Antibody Fv against the bacterial beta clamp: what does this patch ask of each side chain?

The target is DNA polymerase III subunit beta from Bacteria, the sliding clamp that keeps the polymerase on DNA; the sequence here may be one domain of it. The binder is an antibody Fv, with H: marking the heavy chain and L: the light chain. Residues are numbered sequentially along each chain as shown, not by an antibody scheme. Every structure and every verdict below comes from computation; nobody has measured binding here.

Target sequence: MGLIIESTENKKILITGTDIELQTLYGRVEFAARANGKTLEIALSTFASLEAFEAKASVITTSVPMGNLNVELEAGQAQDLDNSLMYMKAALEQEGYSVIIEE

Starting design: VH: EVQLVESGGVVVQPGGSLRLSCAASGFSVSMYNMSWVRQAPGKGLEWVSLIQPVRGTTYYADSVKGRFTISRDNSKNSLYLQMSSLRAEDTALYYCASGGPGGFSSLGFAMAVWGKGTTVTVSS VL: DIQMTQSPSSLSASVGDRVTITCQASQVIYDELNWYQQKPGKAPKLLIYDATKLHTGVPSRFSGSGSGTDFTFTISSLQPEDIATYYCQQSDDFPWTFGPGTKVDIK

Predicted starting complex, target first:
């Protein structure tokens, strides 16, 4: 499962160090549960497409932020992939991208 | 380059109000925990407030609850601290601090990026 | 609130000496413990995160150990540029809290 990250009228996807625009990126998340049970670490890796990811291509560095997102979970939320995808989608939408969770 | 720059510190009277600003560059404030940390003259560090990524849940030190409000403006890539009902004990150098960009499992909730601080003096 | 203590409050040592600072939390904080260096007139600098992990660009003479409530910060061979105040800080529960600091000087 991954993320389809799409440019919008107000937020373009630019390859780092260039003026080259992409319409979409494919995102993969990894998560790590902290021992304290309170927090979820979420890492985003981006690829040119689902096909690139499946072909084991390298990550692509763009204006879409990649990094270690650390969130305090609400009571009853699991430290799992579904919540990790949901939090990363929301964060990227707050940056102005359109994001779809893909199976 | 990753950078935080604070501004807005001045001399203010007790009971007064003041808003501090922190401009971020090299990363997006919405993707990381953003904190204010203060240091009174000759004293240690005191964490003041934090705003979380995504939902923007806020937390405060007990000493400032009800008087200070942390906020962010993603369009300006900036963090704010609105202070009211200021007291002499709020006199300090105020730092903006963040986890900032890092790799997976790299930093947890550590504060890797710091500004130079802005001085607030509460005096008659 | 989680109270953090540090020992000693200050120390003086010679260049090349091994320096050890301890930090204690009032409750279990697992590995949610960070160490910062602050030189006079400068912003704090992160050295160690998650109790034991060295932050990027930090010299290997700095190290951290411990878990739970008892933590140790070590400088294996003190250098002149290590004159600073060192703070531990817990990030397990809000409000986040710092230790009172340990001032390190050269004899």

The chemical problem is that the patch is mixed. Target L69, Y87 and A91 offer greasy surface, but acids (E41, E72, E74, E95) surround it, and a basic pair (R34, K38) sits to one side. In the starting model the heavy chain covers the greasy part and reaches the acids with polar groups, while acidic light-chain residues face R34 and K38. Each mutant below is compared with the working design of the moment.

1. For the L:D92V mutant, the strength of binding is predicted to persist, so the working design stays as it is. D92, in CDR-L3, has a salt bridge with target K38 and a hydrogen bond to N36. Valine can make neither through its side chain and only grazes both residues. New hydrogen bonds from H:R55 to Y87 and from L:E32 to N36 may make up for the loss.

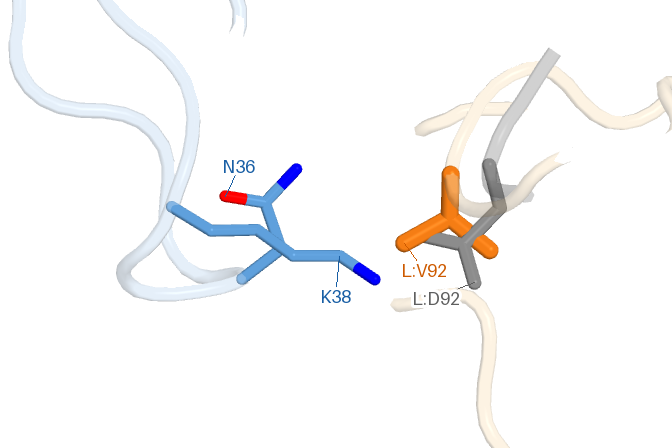
Close-up of L:D92V with target N36 and K38; the old side chain is gray, the new one orange and the target blue. Throughout, dashed lines are the polar contacts of just the one model drawn; the text follows the consensus of the predictions, so the two can differ.

2. Per the run, H:S30H/H:N33T appears to be neutral for predicted binding, and neither mutation is kept. Both sit in CDR-H1. S30 hydrogen-bonds to target E95; histidine keeps that bond, adds one to the backbone of A91, and packs against Q94 and E95. N33 hydrogen-bonds to the backbone of N70, and threonine largely loses that contact. A gain at 30 may be hiding a loss at 33, but the pair can't tell us.

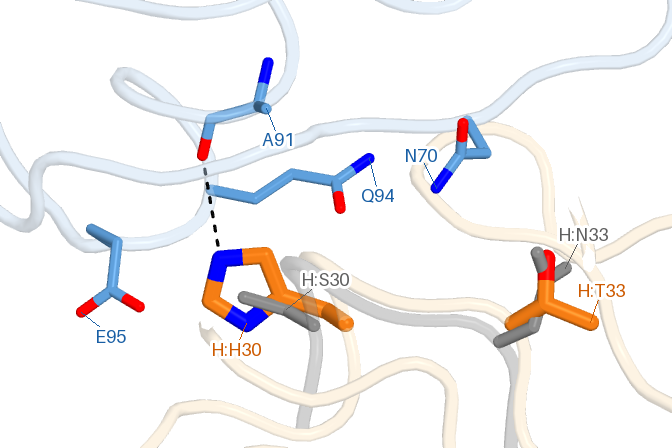
Close-up of H:S30H and H:N33T with target N70, A91, Q94 and E95.

3. Status of H:G108D: predicted affinity diminished versus the working design, which stays unchanged. G108, in CDR-H3, makes a backbone hydrogen bond to target N70. The aspartate can't be placed reliably in the model. A likely reason is that this tight spot has no room for a side chain, let alone a charged one.

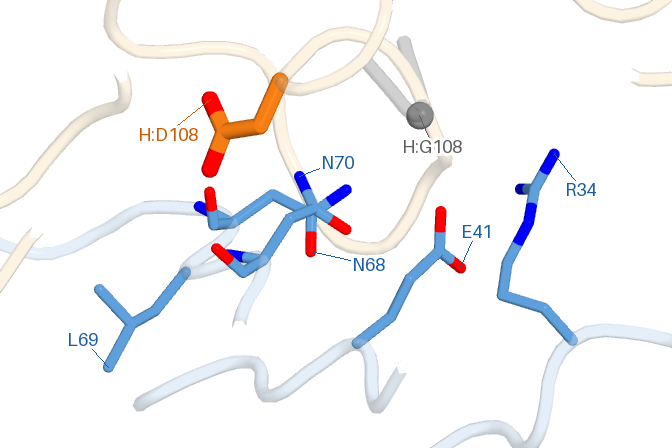
Close-up of H:G108D, laid onto the earlier design's pose, with target R34, E41, N68, L69 and N70.

4. The thing to know about H:Y59F/H:F109Y is that it is expected to leave the interaction with the target alone; the working design stands. Y59, in CDR-H2, only brushes target E72, and phenylalanine does the same. F109, in CDR-H3, packs on T39 and N70. Tyrosine keeps that packing and adds hydrogen bonds to E72, yet the prediction shows no net benefit, and the contacts don't say why.

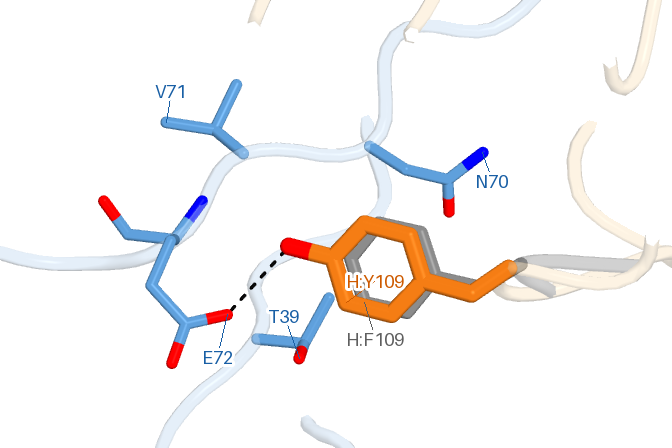
Close-up of H:F109Y with target T39, N70, V71 and E72.

5. The H:S106R mutant's predicted affinity for the target increases, and R106 goes into the working design. S106, in CDR-H3, hardly meets target N68. Arginine packs on A32 instead, and H:M31 also picks up packing on E95. As this is a single mutation, the gain belongs to it, probably because a long side chain reaches surface that serine cannot.

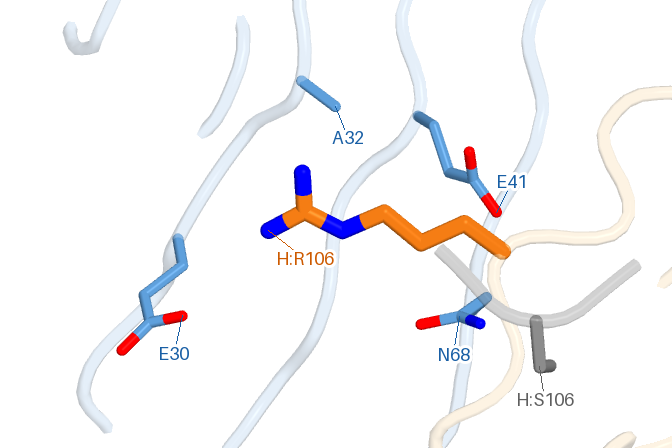
Close-up of H:S106R with target E30, A32, E41 and N68.

6. For the H:S30Y mutant, the strength of binding is predicted to shrink, so S30 stays. Tyrosine packs on target A91 and Q94 but gives up serine's hydrogen bond to E95. The salt bridge between L:D92 and K38 disappears too. The extra aromatic surface probably doesn't pay for the lost polar contact; the histidine of mutant 2, which kept that bond, was tolerated.

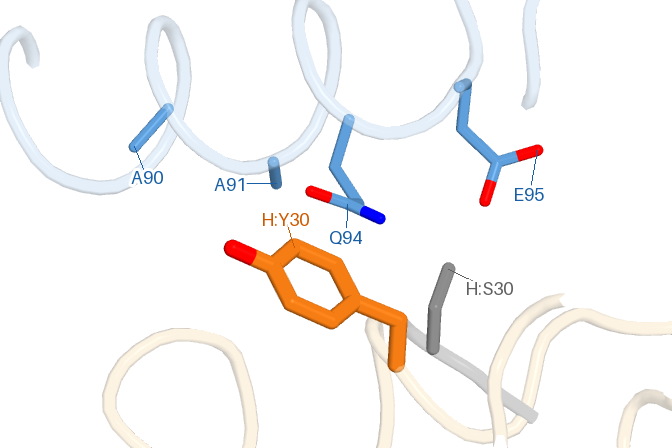
Close-up of H:S30Y with target A90, A91, Q94 and E95.

7. Per the run, H:G103P appears to be neutral for predicted binding, and the glycine is retained. G103, in CDR-H3, only skims target G67 and N68, and proline still skims N68. With so little contact at stake, there is probably little to win or lose.

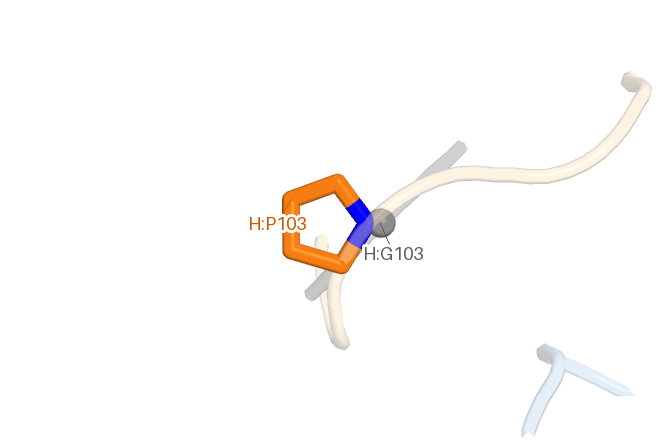
Close-up of H:G103P, where no target residue is close enough to be drawn.

8. Status of H:Y59D/H:L107N: predicted affinity retained from the working design, which carries on without either mutation. D59 puts a negative charge near target E72, and H:Q52 loses its packing on that residue. L107, in CDR-H3, lightly touches E41, while asparagine has no lasting contact. Those changes look unfavorable, so the contacts don't explain the flat result.

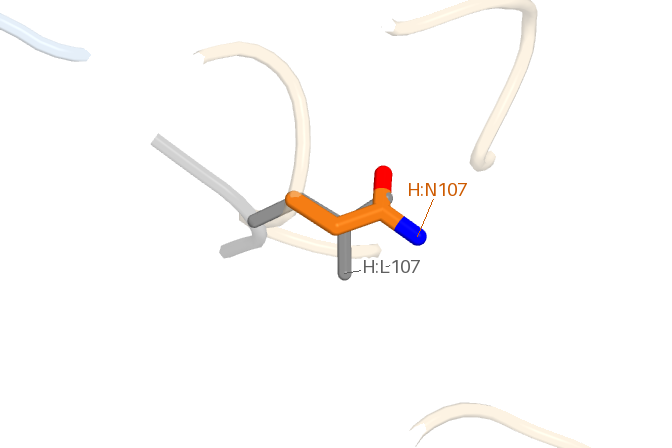
Close-up of H:L107N, where no target residue is close enough to be drawn.

9. The thing to know about H:G108Y/L:Y30V is that it is predicted to weaken the interaction with the target by a large margin; both mutations are dropped. G108 makes its backbone hydrogen bond to target N70, and L:Y30, in CDR-L1, packs on A35 and N36. Neither replacement can be placed with confidence. A bulky ring at 108 is a plausible culprit, since aspartate alone also did worse there, but the share due to L:Y30V is unknown.

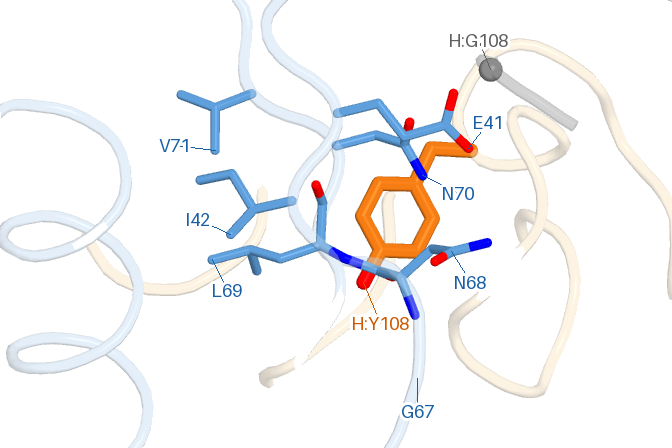
Close-up of H:G108Y, laid onto the earlier design's pose, with target E41, I42, G67, N68, L69, N70 and V71.

10. The H:R106S/H:L107S mutant's predicted affinity for the target decreases, so R106 and L107 remain. Serine at 106 gives up the arginine's packing on target A32 and just touches N68; serine at 107 has no stable contact. H:F104 gains packing on E30, F31 and A32, but H:Q52 loses its hydrogen bond to the backbone of E72. Losing the long arginine fits the gain seen in mutant 5, though L107S may contribute.

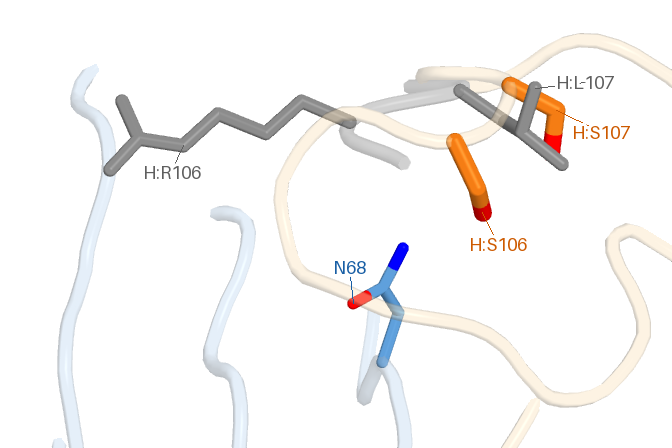
Close-up of H:R106S and H:L107S, with the old binder laid onto the new pose and target N68 drawn.

11. For the H:Q52N mutant, the strength of binding is predicted to shrink severely, and Q52 stays. This CDR-H2 glutamine hydrogen-bonds to the backbone of target E72 and packs on the same residue. Asparagine has the same amide on a shorter side chain, and the model can't settle where it goes. Reach, rather than polarity, is the likely problem.

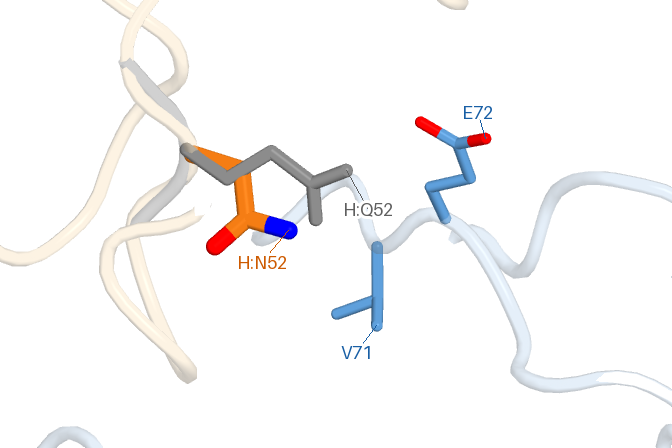
Close-up of H:Q52N with target V71 and E72.

12. Per the run, L:D93N appears to be neutral for predicted binding, and the aspartate is kept. D93, in CDR-L3, has a salt bridge with target K38 but also lies near the like-charged E72. Asparagine swaps the salt bridge for a hydrogen bond to K38. Losing the attraction and the repulsion together may roughly cancel out.

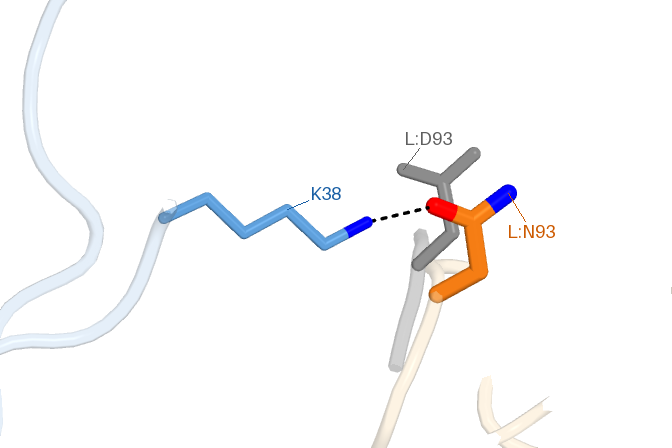
Close-up of L:D93N with target K38.

13. Status of H:M31F/L:Y30H: predicted affinity improved over the working design, and both mutations are carried forward. M31, in CDR-H1, packs on target P65, A91 and E95; phenylalanine keeps all three and adds L69 and M88. H30 packs on A35 and N36 just as tyrosine did. L:D92 loses its side-chain contacts with N36 and K38. The wider greasy contact at 31 is the likelier source of the gain, but the two were never separated.

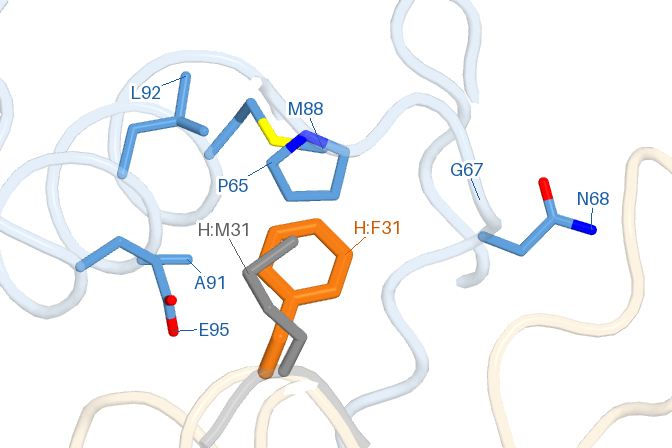
Close-up of H:M31F with target P65, G67, N68, M88, A91, L92 and E95.

14. The thing to know about H:F31L/H:Q52L is that it is predicted to weaken the interaction with the target drastically; F31 and Q52 stay. Neither leucine finds a dependable position. F31's broad packing is lost, as are Q52's hydrogen bond and packing at target E72. Leucine cannot hydrogen-bond through its side chain, and position 52 already proved sensitive in mutant 11, so the cost of F31L alone stays open.

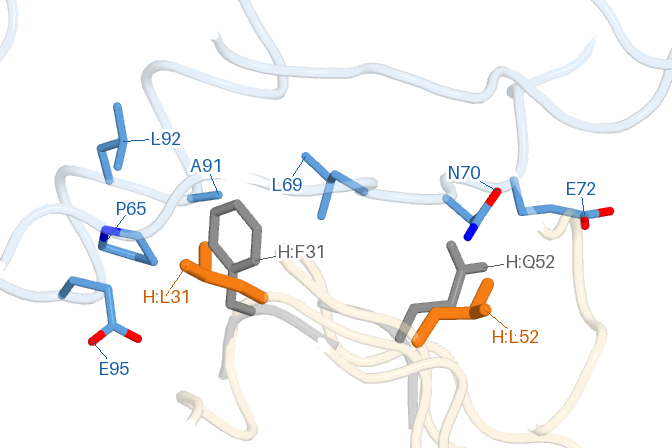
Close-up of H:F31L and H:Q52L with target P65, L69, N70, E72, A91, L92 and E95.

15. The H:Q52N/L:E32D mutant's predicted affinity for the target decreases sharply, and neither mutation is adopted. N52 again loses the contacts with target E72. In CDR-L1, D32 keeps E32's salt bridge with R34. That points to the shortened residue at 52, which did just as badly by itself in mutant 11.

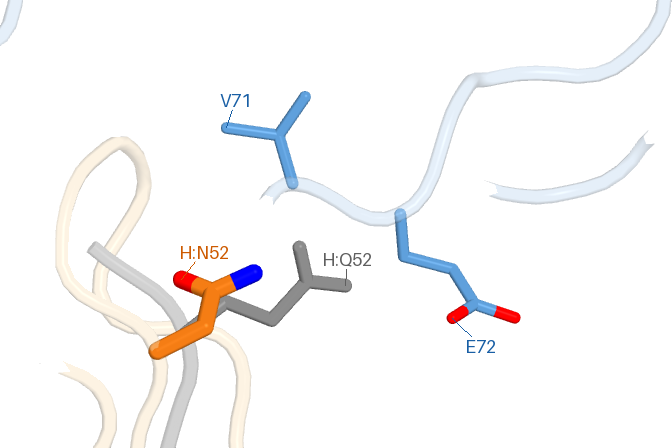
Close-up of H:Q52N with target V71 and E72.

16. For the H:Y59R/H:F104Y mutant, the strength of binding is predicted to grow, and both mutations join the working design. R59 forms a salt bridge with target E72, which tyrosine only brushed, and H:Q52 adds a hydrogen bond to the E72 side chain. Y104, in CDR-H3, has no lasting contact, where phenylalanine had slight ones with L44 and N68. Opposite charge at 59 is the probable reason, but the pair was not split.

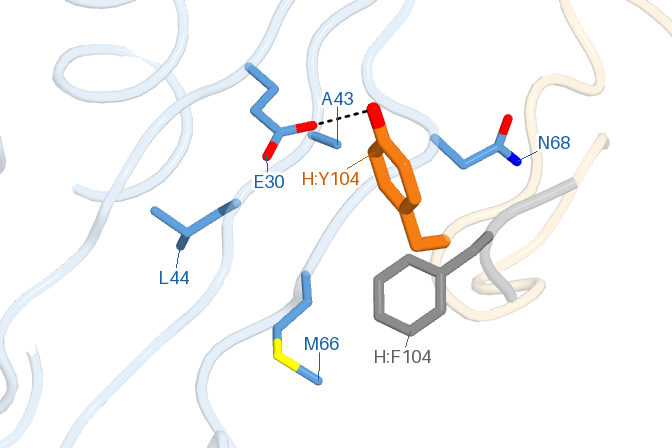
Close-up of H:F104Y with target E30, A43, L44, M66 and N68.

The last working design is the overall best, predicted to bind far better than the start. It carries H:M31F, H:Y59R, H:F104Y, H:S106R and L:Y30H.

Final design: VH: EVQLVESGGVVVQPGGSLRLSCAASGFSVSFYNMSWVRQAPGKGLEWVSLIQPVRGTTRYADSVKGRFTISRDNSKNSLYLQMSSLRAEDTALYYCASGGPGGYSRLGFAMAVWGKGTTVTVSS VL: DIQMTQSPSSLSASVGDRVTITCQASQVIHDELNWYQQKPGKAPKLLIYDATKLHTGVPSRFSGSGSGTDFTFTISSLQPEDIATYYCQQSDDFPWTFGPGTKVDIK

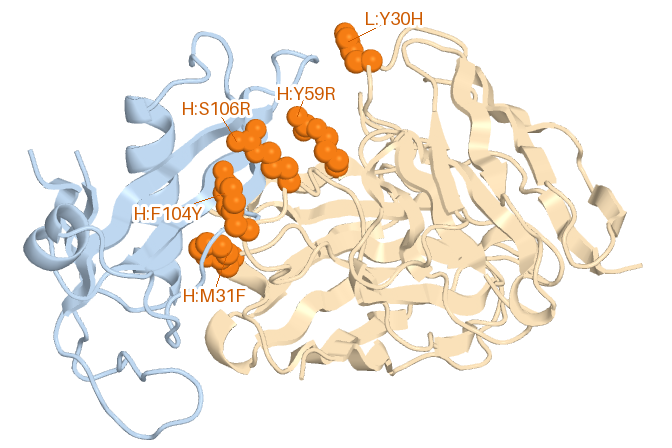
The whole final complex, with the target pale blue, the binder pale orange, and side chains that differ from the start as orange spheres.

So what does this target want from a binder? The predictions favor a broad, greasy side chain at H:31 over target P65, L69, M88 and A91, with phenylalanine the best seen, though it arrived alongside L:Y30H. They most clearly favor glutamine at H:52, long enough to hydrogen-bond and pack at E72; asparagine failed badly twice, and leucine failed in a pair. At H:106 a long arginine is favored over serine. At H:59 arginine looks useful opposite E72, while phenylalanine and aspartate changed little in their pairs. H:30 should be able to hydrogen-bond to E95, as serine and histidine do and tyrosine does not. H:108 is best left as glycine.

On the light chain, acids at 32 and 50 pair with R34 in the final model. L:D92 and L:D93 face the N36 and K38 side, but each tolerated a single replacement, so they look less critical. Avoid side chains at H:108, shortening H:52, and trading the polar contact at H:30 for aromatic bulk.